# Tuning a nanobody against a bacterial four-helix bundle protein

The target, a bacterial four-helix bundle protein: MGLKSYRELDVWQKAVEMVIGAYRLGAKFPSDQKFGLTGQLQRAAVSVPANIAEGYGRSHRGDYLRHLSITRGSLAEVETLLTIAVRLGFVAREETIVIWDLCQDIGKMLNRLIQSLEEPAKRNTPNPRPGTRDPRPGTRYP

The starting nanobody: QVQLVESGGGLVQAEGSLRLSCLVSGDISSSDVLGWYRQAPGKQREFVARIFFSGWRDYADSVRGRFTISKDNSKKTLYLQMGSLQPEDTAVYYCRLTSTGIYWGQGTQVTVSS

Structure prediction before any mutation:
């Protein structure tokens, strides 16, 4: 019954998990980053599921696409802030693996969703698949 | 230090069921991400199932609806209930914990015969 709700979307579920991970990771940043990198990471992370949910409620395809575009931008910001945090030495690369993997999955799901909304002919294939890709240990990370 | 010990593997007939367990020694928290991976001979290790921070459960498409992941925090044990097993599920199954690092168990063999 919740298939029509954004809460049943795998992309939204993964985005919420990404936010939780981002908050936990940010708690390890130096306390003087509360309004610096920690705050920036938290804001960018929260924007991802928030815009998915808001866009899902729109009846116009163009409005939905705009929110998904914002979502994709916020996702890139999260990835960038993770990279910065690692290079500054605030956290080890290995501590970002779960969040990074979620970002990659969310990005793929967003791209498939955006593409399907932009195509006039519909699709014979089912909805975008939930989180089937999982990077191996040692794959490229920030 | 964290150690992971899998158990419950074995030989089972197709369409059968098996429950894997993974005992986690050391400190774990509700923030740790626990999961199961598997590796068939000559293939890359692949994701099977995991439990995220909120308790949300994620499954590979190939096992969705047949496998159920769960955990018991009081026993520090992760479970994988595997149903409707097929020969292609034959693999070494590994428990993985992600916290401040990635920790793997030594694996448990699951063999599904026709």
């Amino acid at each position: 019954m919740g298939l029509k709700s954004y809460r049943e979307l795998d992309v939204w579920q993964k985005a919420v998990e990404m936010v939780i991970g981002a908050y936990r990771l940010g708690a390890k940043f130096p306390s003087d980053q509360k309004f610096g990198l920690t705050g920036q990471l938290q804001r960018a992370a929260v924007s991802v599921p928030a815009n998915i949910a808001e866009g899902y409620g729109r009846s116009h395809r163009g409005d939905y696409l705009r929110h998904l575009s914002i979502t994709r931008g916020s996702l890139a910001e999260v990835e960038t802030l993770l990279t910065i945090a690692v290079r500054l030495g605030f956290v080890a690369r290995e501590e970002t693996i779960v969040i990074w993997d979620l970002c990659q999955d969310i990005g793929k799901m967003l791209n498939r969703l955006i593409q399907s909304l932009e195509e006039p002919a519909k699709r014979n294939t089912p909805n975008p698949r939930p989180g089937t890709r999982d990077p191996r240990p040692g794959t490229r990370y920030p | 230090q964290v150690q992971l010990v899998e158990s419950g593997g074995g030989l089972v007939q197709a369409e059968g069921s098996l429950r894997l367990s993974c005992l986690v020694s050391g400190d774990i928290s509700s923030s740790d991400v626990l999961g199961w991976y598997r590796q068939a001979p000559g293939k890359q290790r692949e994701f099977v199932a995991r439990i995220f921070f909120s308790g949300w459960r994620d499954y590979a498409d190939s096992v969705r609806g047949r496998f159920t992941i769960s955990k018991d925090n009081s026993k520090k044990t992760l479970y994988l209930q595997m149903g409707s097993l097929q020969p292609e599920d034959t693999a070494v199954y590994y428990c993985r914990l992600t916290s401040t690092g990635i920790y793997w168990g030594q694996g448990t063999q699951v063999t599904v015969s026709s």

The site lay on two helical stretches of the target, D10 to K28 and E94 to D105. It combined a nonpolar patch (I20, G21, I97, V98, L102) with charged residues such as K14, E17, R24 and D105. Numbering runs sequentially along each chain and follows no antibody scheme.

Every structure here was modelled, and every binding outcome is a prediction rather than a measurement. Each candidate was built on the current lead, the best design up to that point, and compared with it.

## 1. R96S/T100I

The predicted consequence of R96S/T100I for complex formation was a loss. Both CDR3 residues had been peripheral, with R96 grazing target I97 and D101, and T100 grazing target K28 and E95. The candidate could not be placed reliably on the target. Removing a positive charge near D101 may have mattered, but the two changes could not be judged separately. Neither was kept.

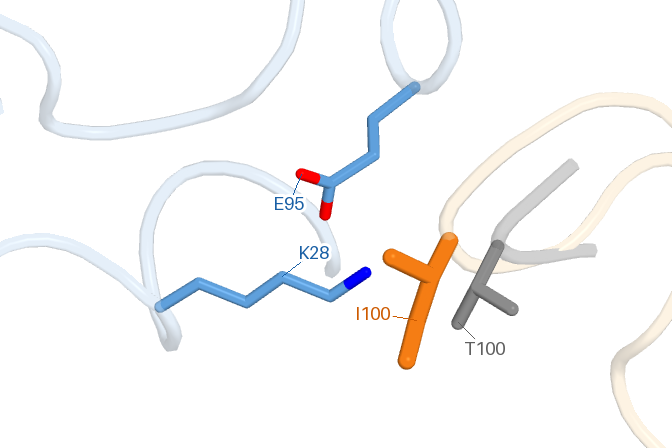
T100I near target K28 and E95, with the old side chain in gray, the new one in orange and target residues in blue. Each close-up shows one of several predicted models, with close polar atoms joined by dashes; the discussion ignores those that don't recur across predictions.

## 2. D32Y

Put simply, D32Y was predicted to make the nanobody stick more tightly. In CDR1, D32 had made no lasting contact. The tyrosine lay against target I20, G21, R24 and V98 and hydrogen-bonded to the backbone of E17 and G21. Glycine leaves a hollow on a helix surface, and the ring plausibly filled the one at G21 better than a short, charged aspartate could.

The binder also shifted: its T100 gained a backbone hydrogen bond to target K28, while its F53 came away from target I20, G21 and R24. This candidate became the current lead.

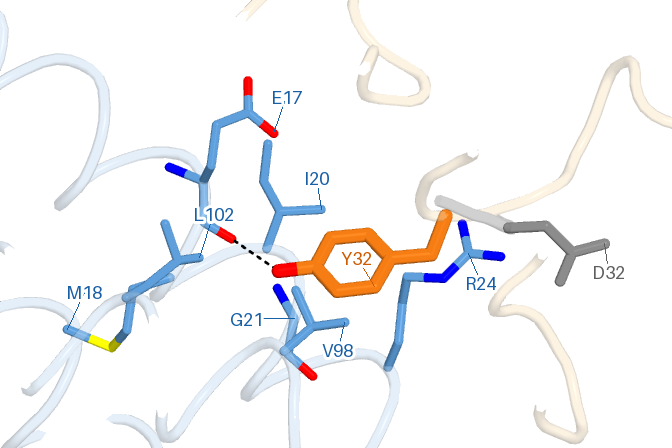
D32Y among target E17, I20, G21, R24 and V98.

## 3. Y32L

With Y32L adopted, the target was expected to be held far more weakly. The model found no dependable binding arrangement. Leucine is hydrophobic, but lacks tyrosine's reach, flat face and hydroxyl, so nonpolar character alone apparently did not satisfy the surface around target G21. Y32 stayed.

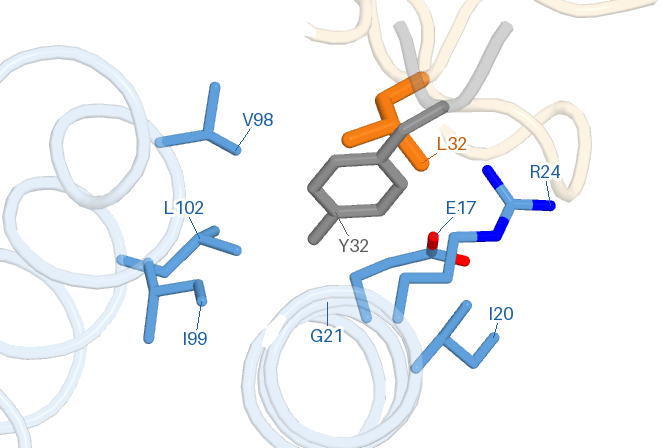
Y32L with target E17, I20, G21, R24 and V98 nearby.

## 4. W56Y/I102S

In the model, W56Y/I102S rendered the binder more potent at binding than the current lead. In CDR2, Y56 preserved the tryptophan's packing against target Q13, K14 and E17 and added a hydrogen bond to D10. In CDR3, I102 had by then been resting against target E94, which the smaller serine only brushed.

Elsewhere, binder R50 was no longer close to the like charge of target K14, although binder Y32 lost its bond to target G21 and binder T98 left target V98. A better ring fit, less repulsion or a polar neighbor for E94 could each have helped, so neither change earned the credit alone. Both were carried forward.

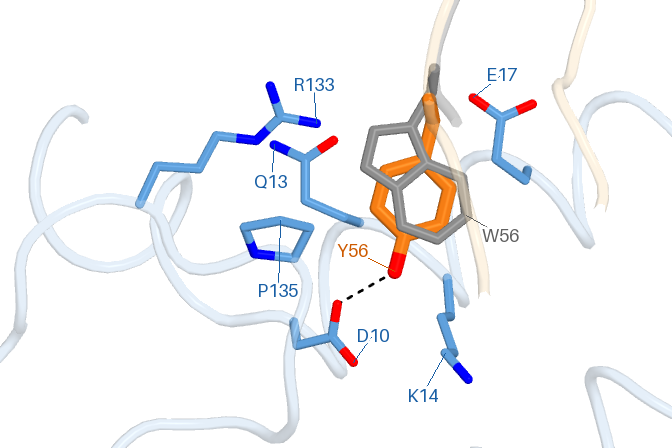
W56Y beside target D10, Q13, K14 and E17.

## 5. Y32K

Per the model, Y32K probably impaired recognition severely. Lysine made only glancing contact with target R24, giving up the ring's packing and the bond to the E17 backbone. The binder shifted, and its F53 and S54 gained backbone hydrogen bonds to target E17 while its T100 lost the one to K28. A flexible cation was presumably a poor match for a nonpolar patch bordered by arginine. The change was dropped.

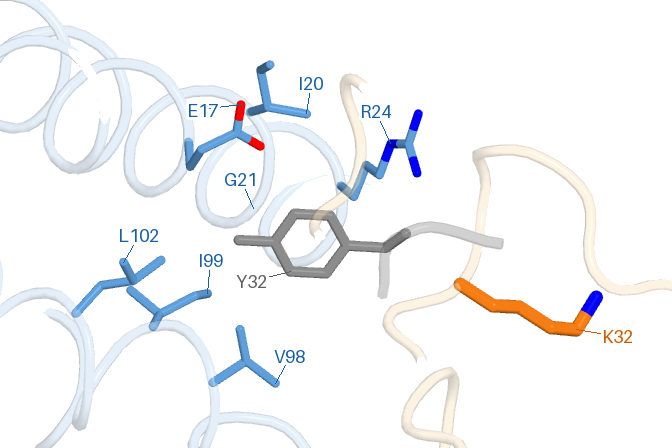
Y32K shown with target E17, I20, G21, R24 and V98.

## 6. T100L

The T100L change was computed to be roughly neutral for binding. This CDR3 position held target K28 through a backbone hydrogen bond, which leucine retained, and that probably explained the tolerance. Binder Y32 regained its bond to target G21 and binder R50 met target V98, without a clear net benefit. The current lead kept T100.

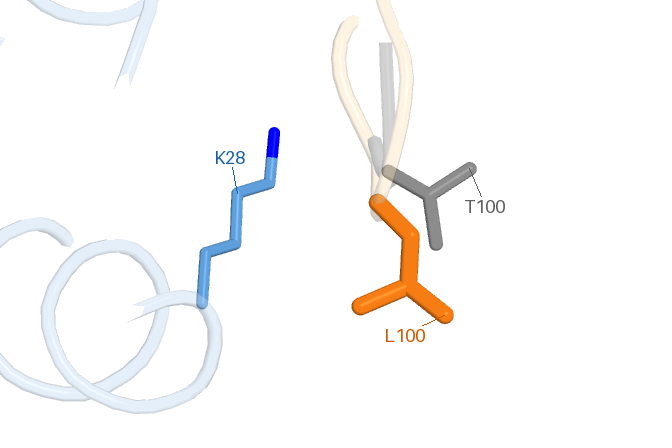
T100L next to target K28.

## 7. Y56T

For complex formation, Y56T meant a predicted loss. Threonine still touched target E17, but lost the packing on Q13 and K14 and the hydrogen bond to D10. Binder R64 also came near target K14, pairing like charges. The short side chain seemingly could not cover the carbon stems of these polar residues as a ring could. Y56 was retained.

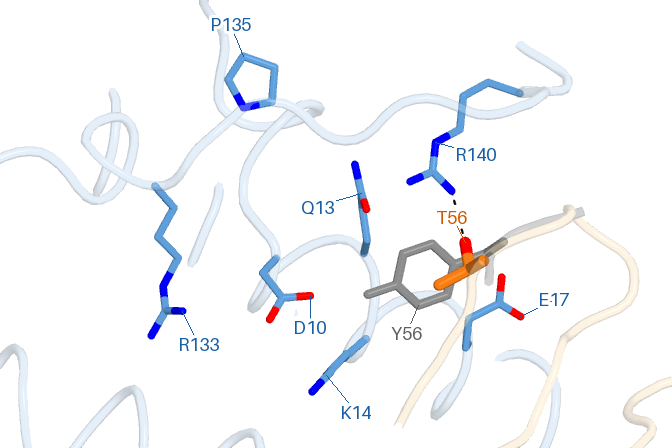
Y56T with target D10, Q13, K14 and E17.

## 8. Y56F

In short, Y56F left the modelled binder sticking about as tightly as before. Phenylalanine kept the packing against target Q13, K14 and E17 and lost only the hydrogen bond to D10. This comparison isolated the hydroxyl and suggested that it added little, as is common for hydrogen bonds that compete with water. The current lead was unchanged.

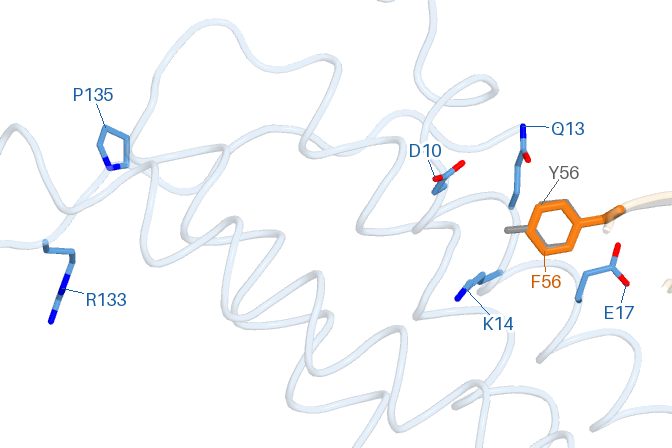
Y56F alongside target D10, Q13, K14 and E17.

## 9. Y56H

Were Y56H adopted, the predicted hold on the target would be much weaker. Where tyrosine had spanned target Q13, K14 and E17, histidine gave no trustworthy complex. Its smaller, more polar ring may have packed poorly, though size alone could not explain why the setback exceeded that of threonine. The change was discarded.

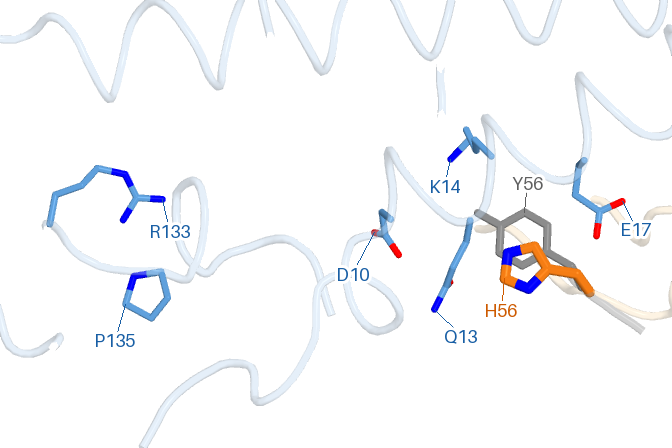
Y56H near target D10, Q13, K14 and E17.

## 10. R50H

R50H appeared to make the binder far less potent at binding in the model. In CDR2, R50 had formed a salt bridge with target D105. Histidine instead packed against and hydrogen-bonded to target Q13, with the nanobody bound in a different orientation. Being shorter and mostly uncharged, it probably could not replace arginine's link to the acidic stretch of helix. R50 stayed.

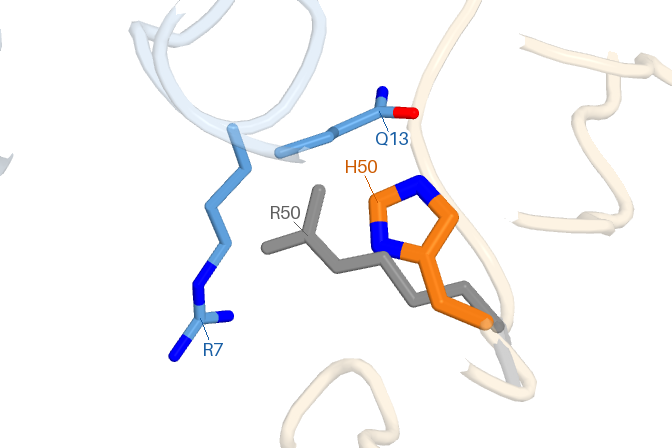
R50H with target R7 and Q13, the old binder overlaid on the new pose.

## 11. R57W/T100E

According to the model, R57W/T100E likely did major harm to recognition. R57 in CDR2 had no consistent target partner, T100 had its backbone bond to target K28, and the candidate had no well-defined binding mode. Glutamate near a lysine might look attractive, but any benefit was not evident alongside the bulky tryptophan and the drop in net charge. The contacts did not reveal which change was responsible, and both were dropped.

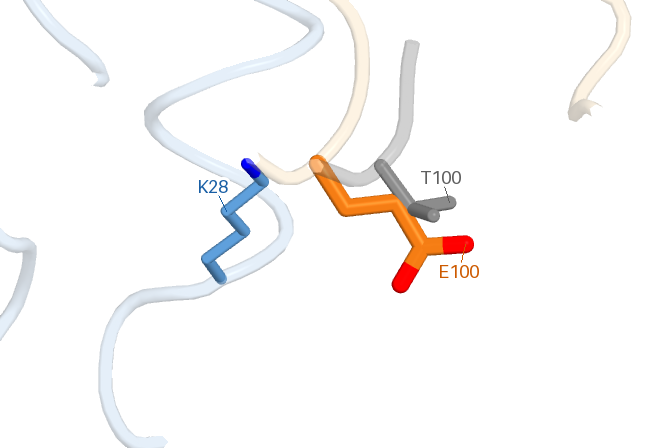
T100E near target K28, with the candidate overlaid on the earlier design's pose.

## 12. S54Y

The S54Y change badly hurt predicted binding. S54 in CDR2 had hydrogen-bonded to target E17, and with tyrosine the nanobody's placement became uncertain. Binder Y32, F52 and Y56 already surrounded that glutamate, so there may have been no room for another ring. Serine was kept.

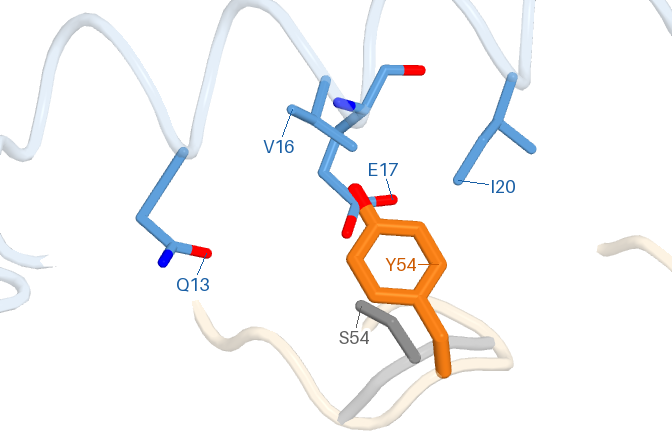
S54Y superimposed on the earlier design's pose, with target Q13, V16, E17 and I20.

## 13. F53H

The computed effect of F53H on complex formation was a gain. This CDR2 position had lost its packing when Y32 arrived, and neither phenylalanine nor histidine now touched the target consistently, so the contacts did not explain the result. One possibility was that a more polar ring better suited a position left exposed. The candidate became the current lead.

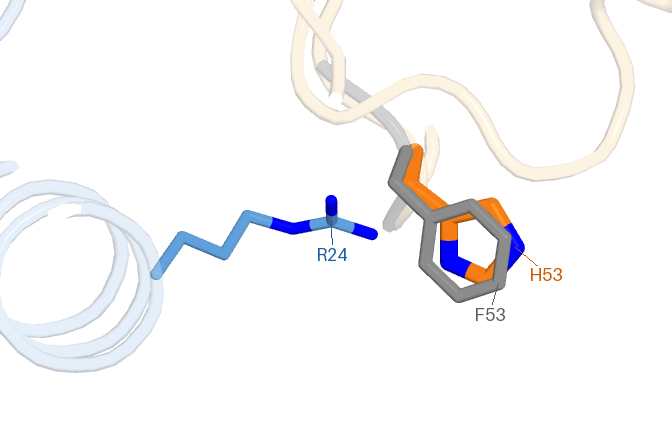
F53H beside target R24.

## 14. S54H/S99D

Simply put, S54H/S99D was predicted to make the binder stick far less tightly. No convincing complex emerged. Histidine replaced the serine bonded to target E17, while aspartate added a charge in CDR3, where S99 had only skimmed target R24. Disruption at position 54 would fit the S54Y result, but S99D could also have contributed. Neither was carried forward.

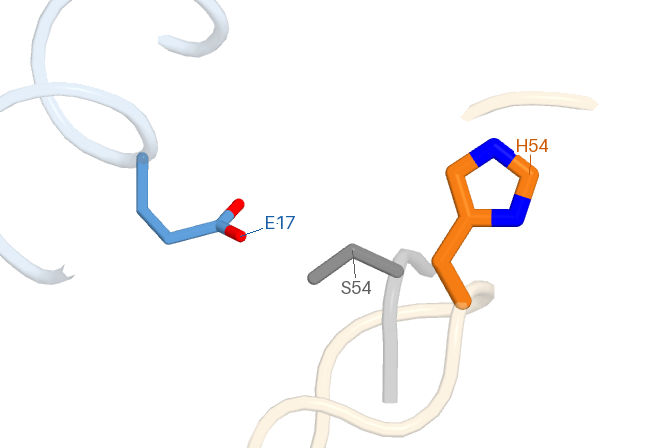
S54H and target E17, with the candidate placed on the earlier design's pose.

## 15. F52V

Adopting F52V was expected to loosen the hold on the target greatly. F52 in CDR2 had bridged both helical stretches, contacting target E17 on one and V98 and L102 on the other. With valine, the model could not settle on a bound arrangement, plausibly because the short, branched side chain could not span that gap. F52 remained.

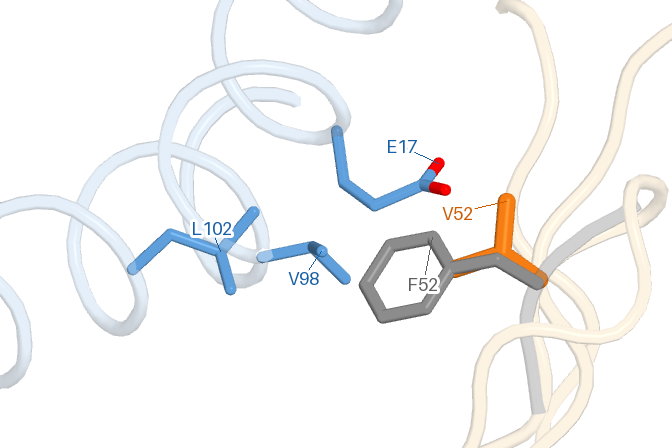
F52V overlaid on the earlier design's pose, with target E17, V98 and L102.

## 16. F52Y

Relative to the current lead, F52Y looked far less potent in predicted binding. Tyrosine contacted the same target residues, E17, V98 and L102, so lost partners did not account for it. The added hydroxyl may have been crowded, or buried without a hydrogen-bond partner. Swapping these two rings had hardly mattered at position 56, a reminder of how much the surroundings count. The change was rejected.

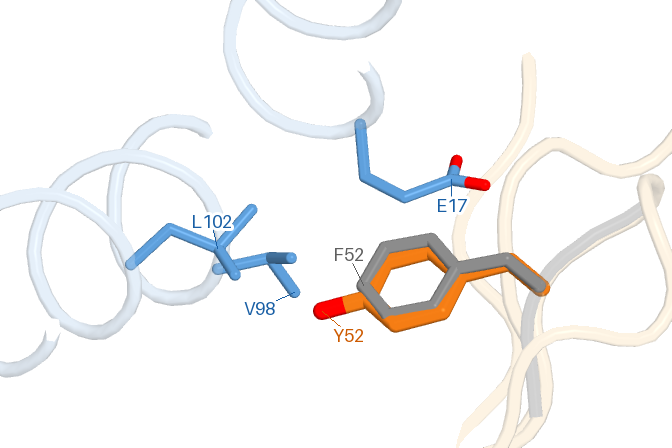
F52Y among target E17, V98 and L102.

## 17. S54N

Per the model, S54N probably weakened recognition sharply. The candidate lacked a reliable docked position, whereas serine had bonded to target E17. Asparagine can also donate hydrogen bonds, so serine's small size and exact geometry seemed to matter, in keeping with the other larger replacements tried here. S54 stayed.

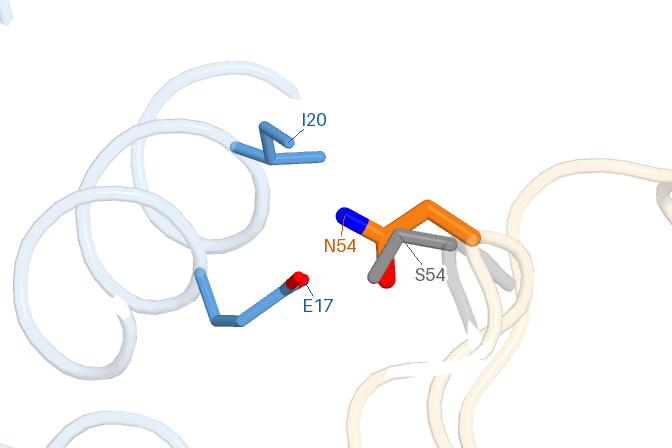
S54N near target E17 and I20, superimposed on the earlier design's pose.

## The best design and what the target wants

Candidate 13 was the best overall. It carried D32Y/F53H/W56Y/I102S, had a confidently modelled interface and was predicted to bind far better than the starting nanobody.

Its sequence: QVQLVESGGGLVQAEGSLRLSCLVSGDISSSYVLGWYRQAPGKQREFVARIFHSGYRDYADSVRGRFTISKDNSKKTLYLQMGSLQPEDTAVYYCRLTSTGSYWGQGTQVTVSS

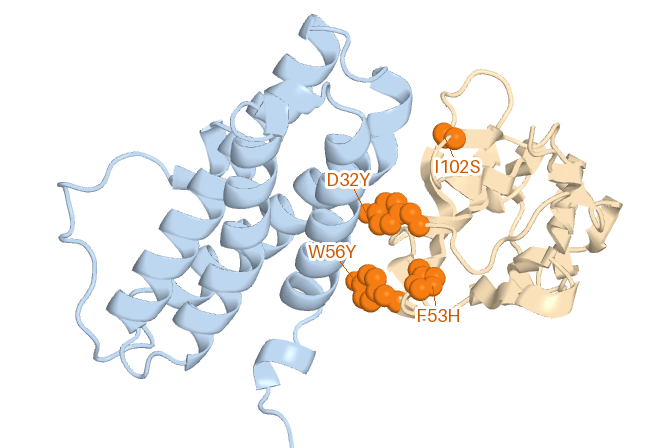
The final complex, with the target in pale blue, the binder in pale orange and the side chains that differ from the start as orange spheres.

The predictions favored three aromatic binder residues, each with its own requirements: tyrosine at 32 over target G21, phenylalanine at 52 against target V98 and L102, and tyrosine or phenylalanine at 56 across target Q13, K14 and E17. They also favored a small serine at 54 to bond with E17, and arginine at 50, whose salt bridge went to target D101 in the final model rather than D105.

Around this core, binder D58 paired with target K14, and binder R96 and W104 hydrogen-bonded to target E94, though none was tested alone. Histidine was preferred to phenylalanine at 53, and position 100 accepted leucine with its backbone contact intact. The predictions argued against removing the rings at 32, 52 or 56, using histidine at 50 or 56, adding a hydroxyl at 52, or enlarging the side chain at 54.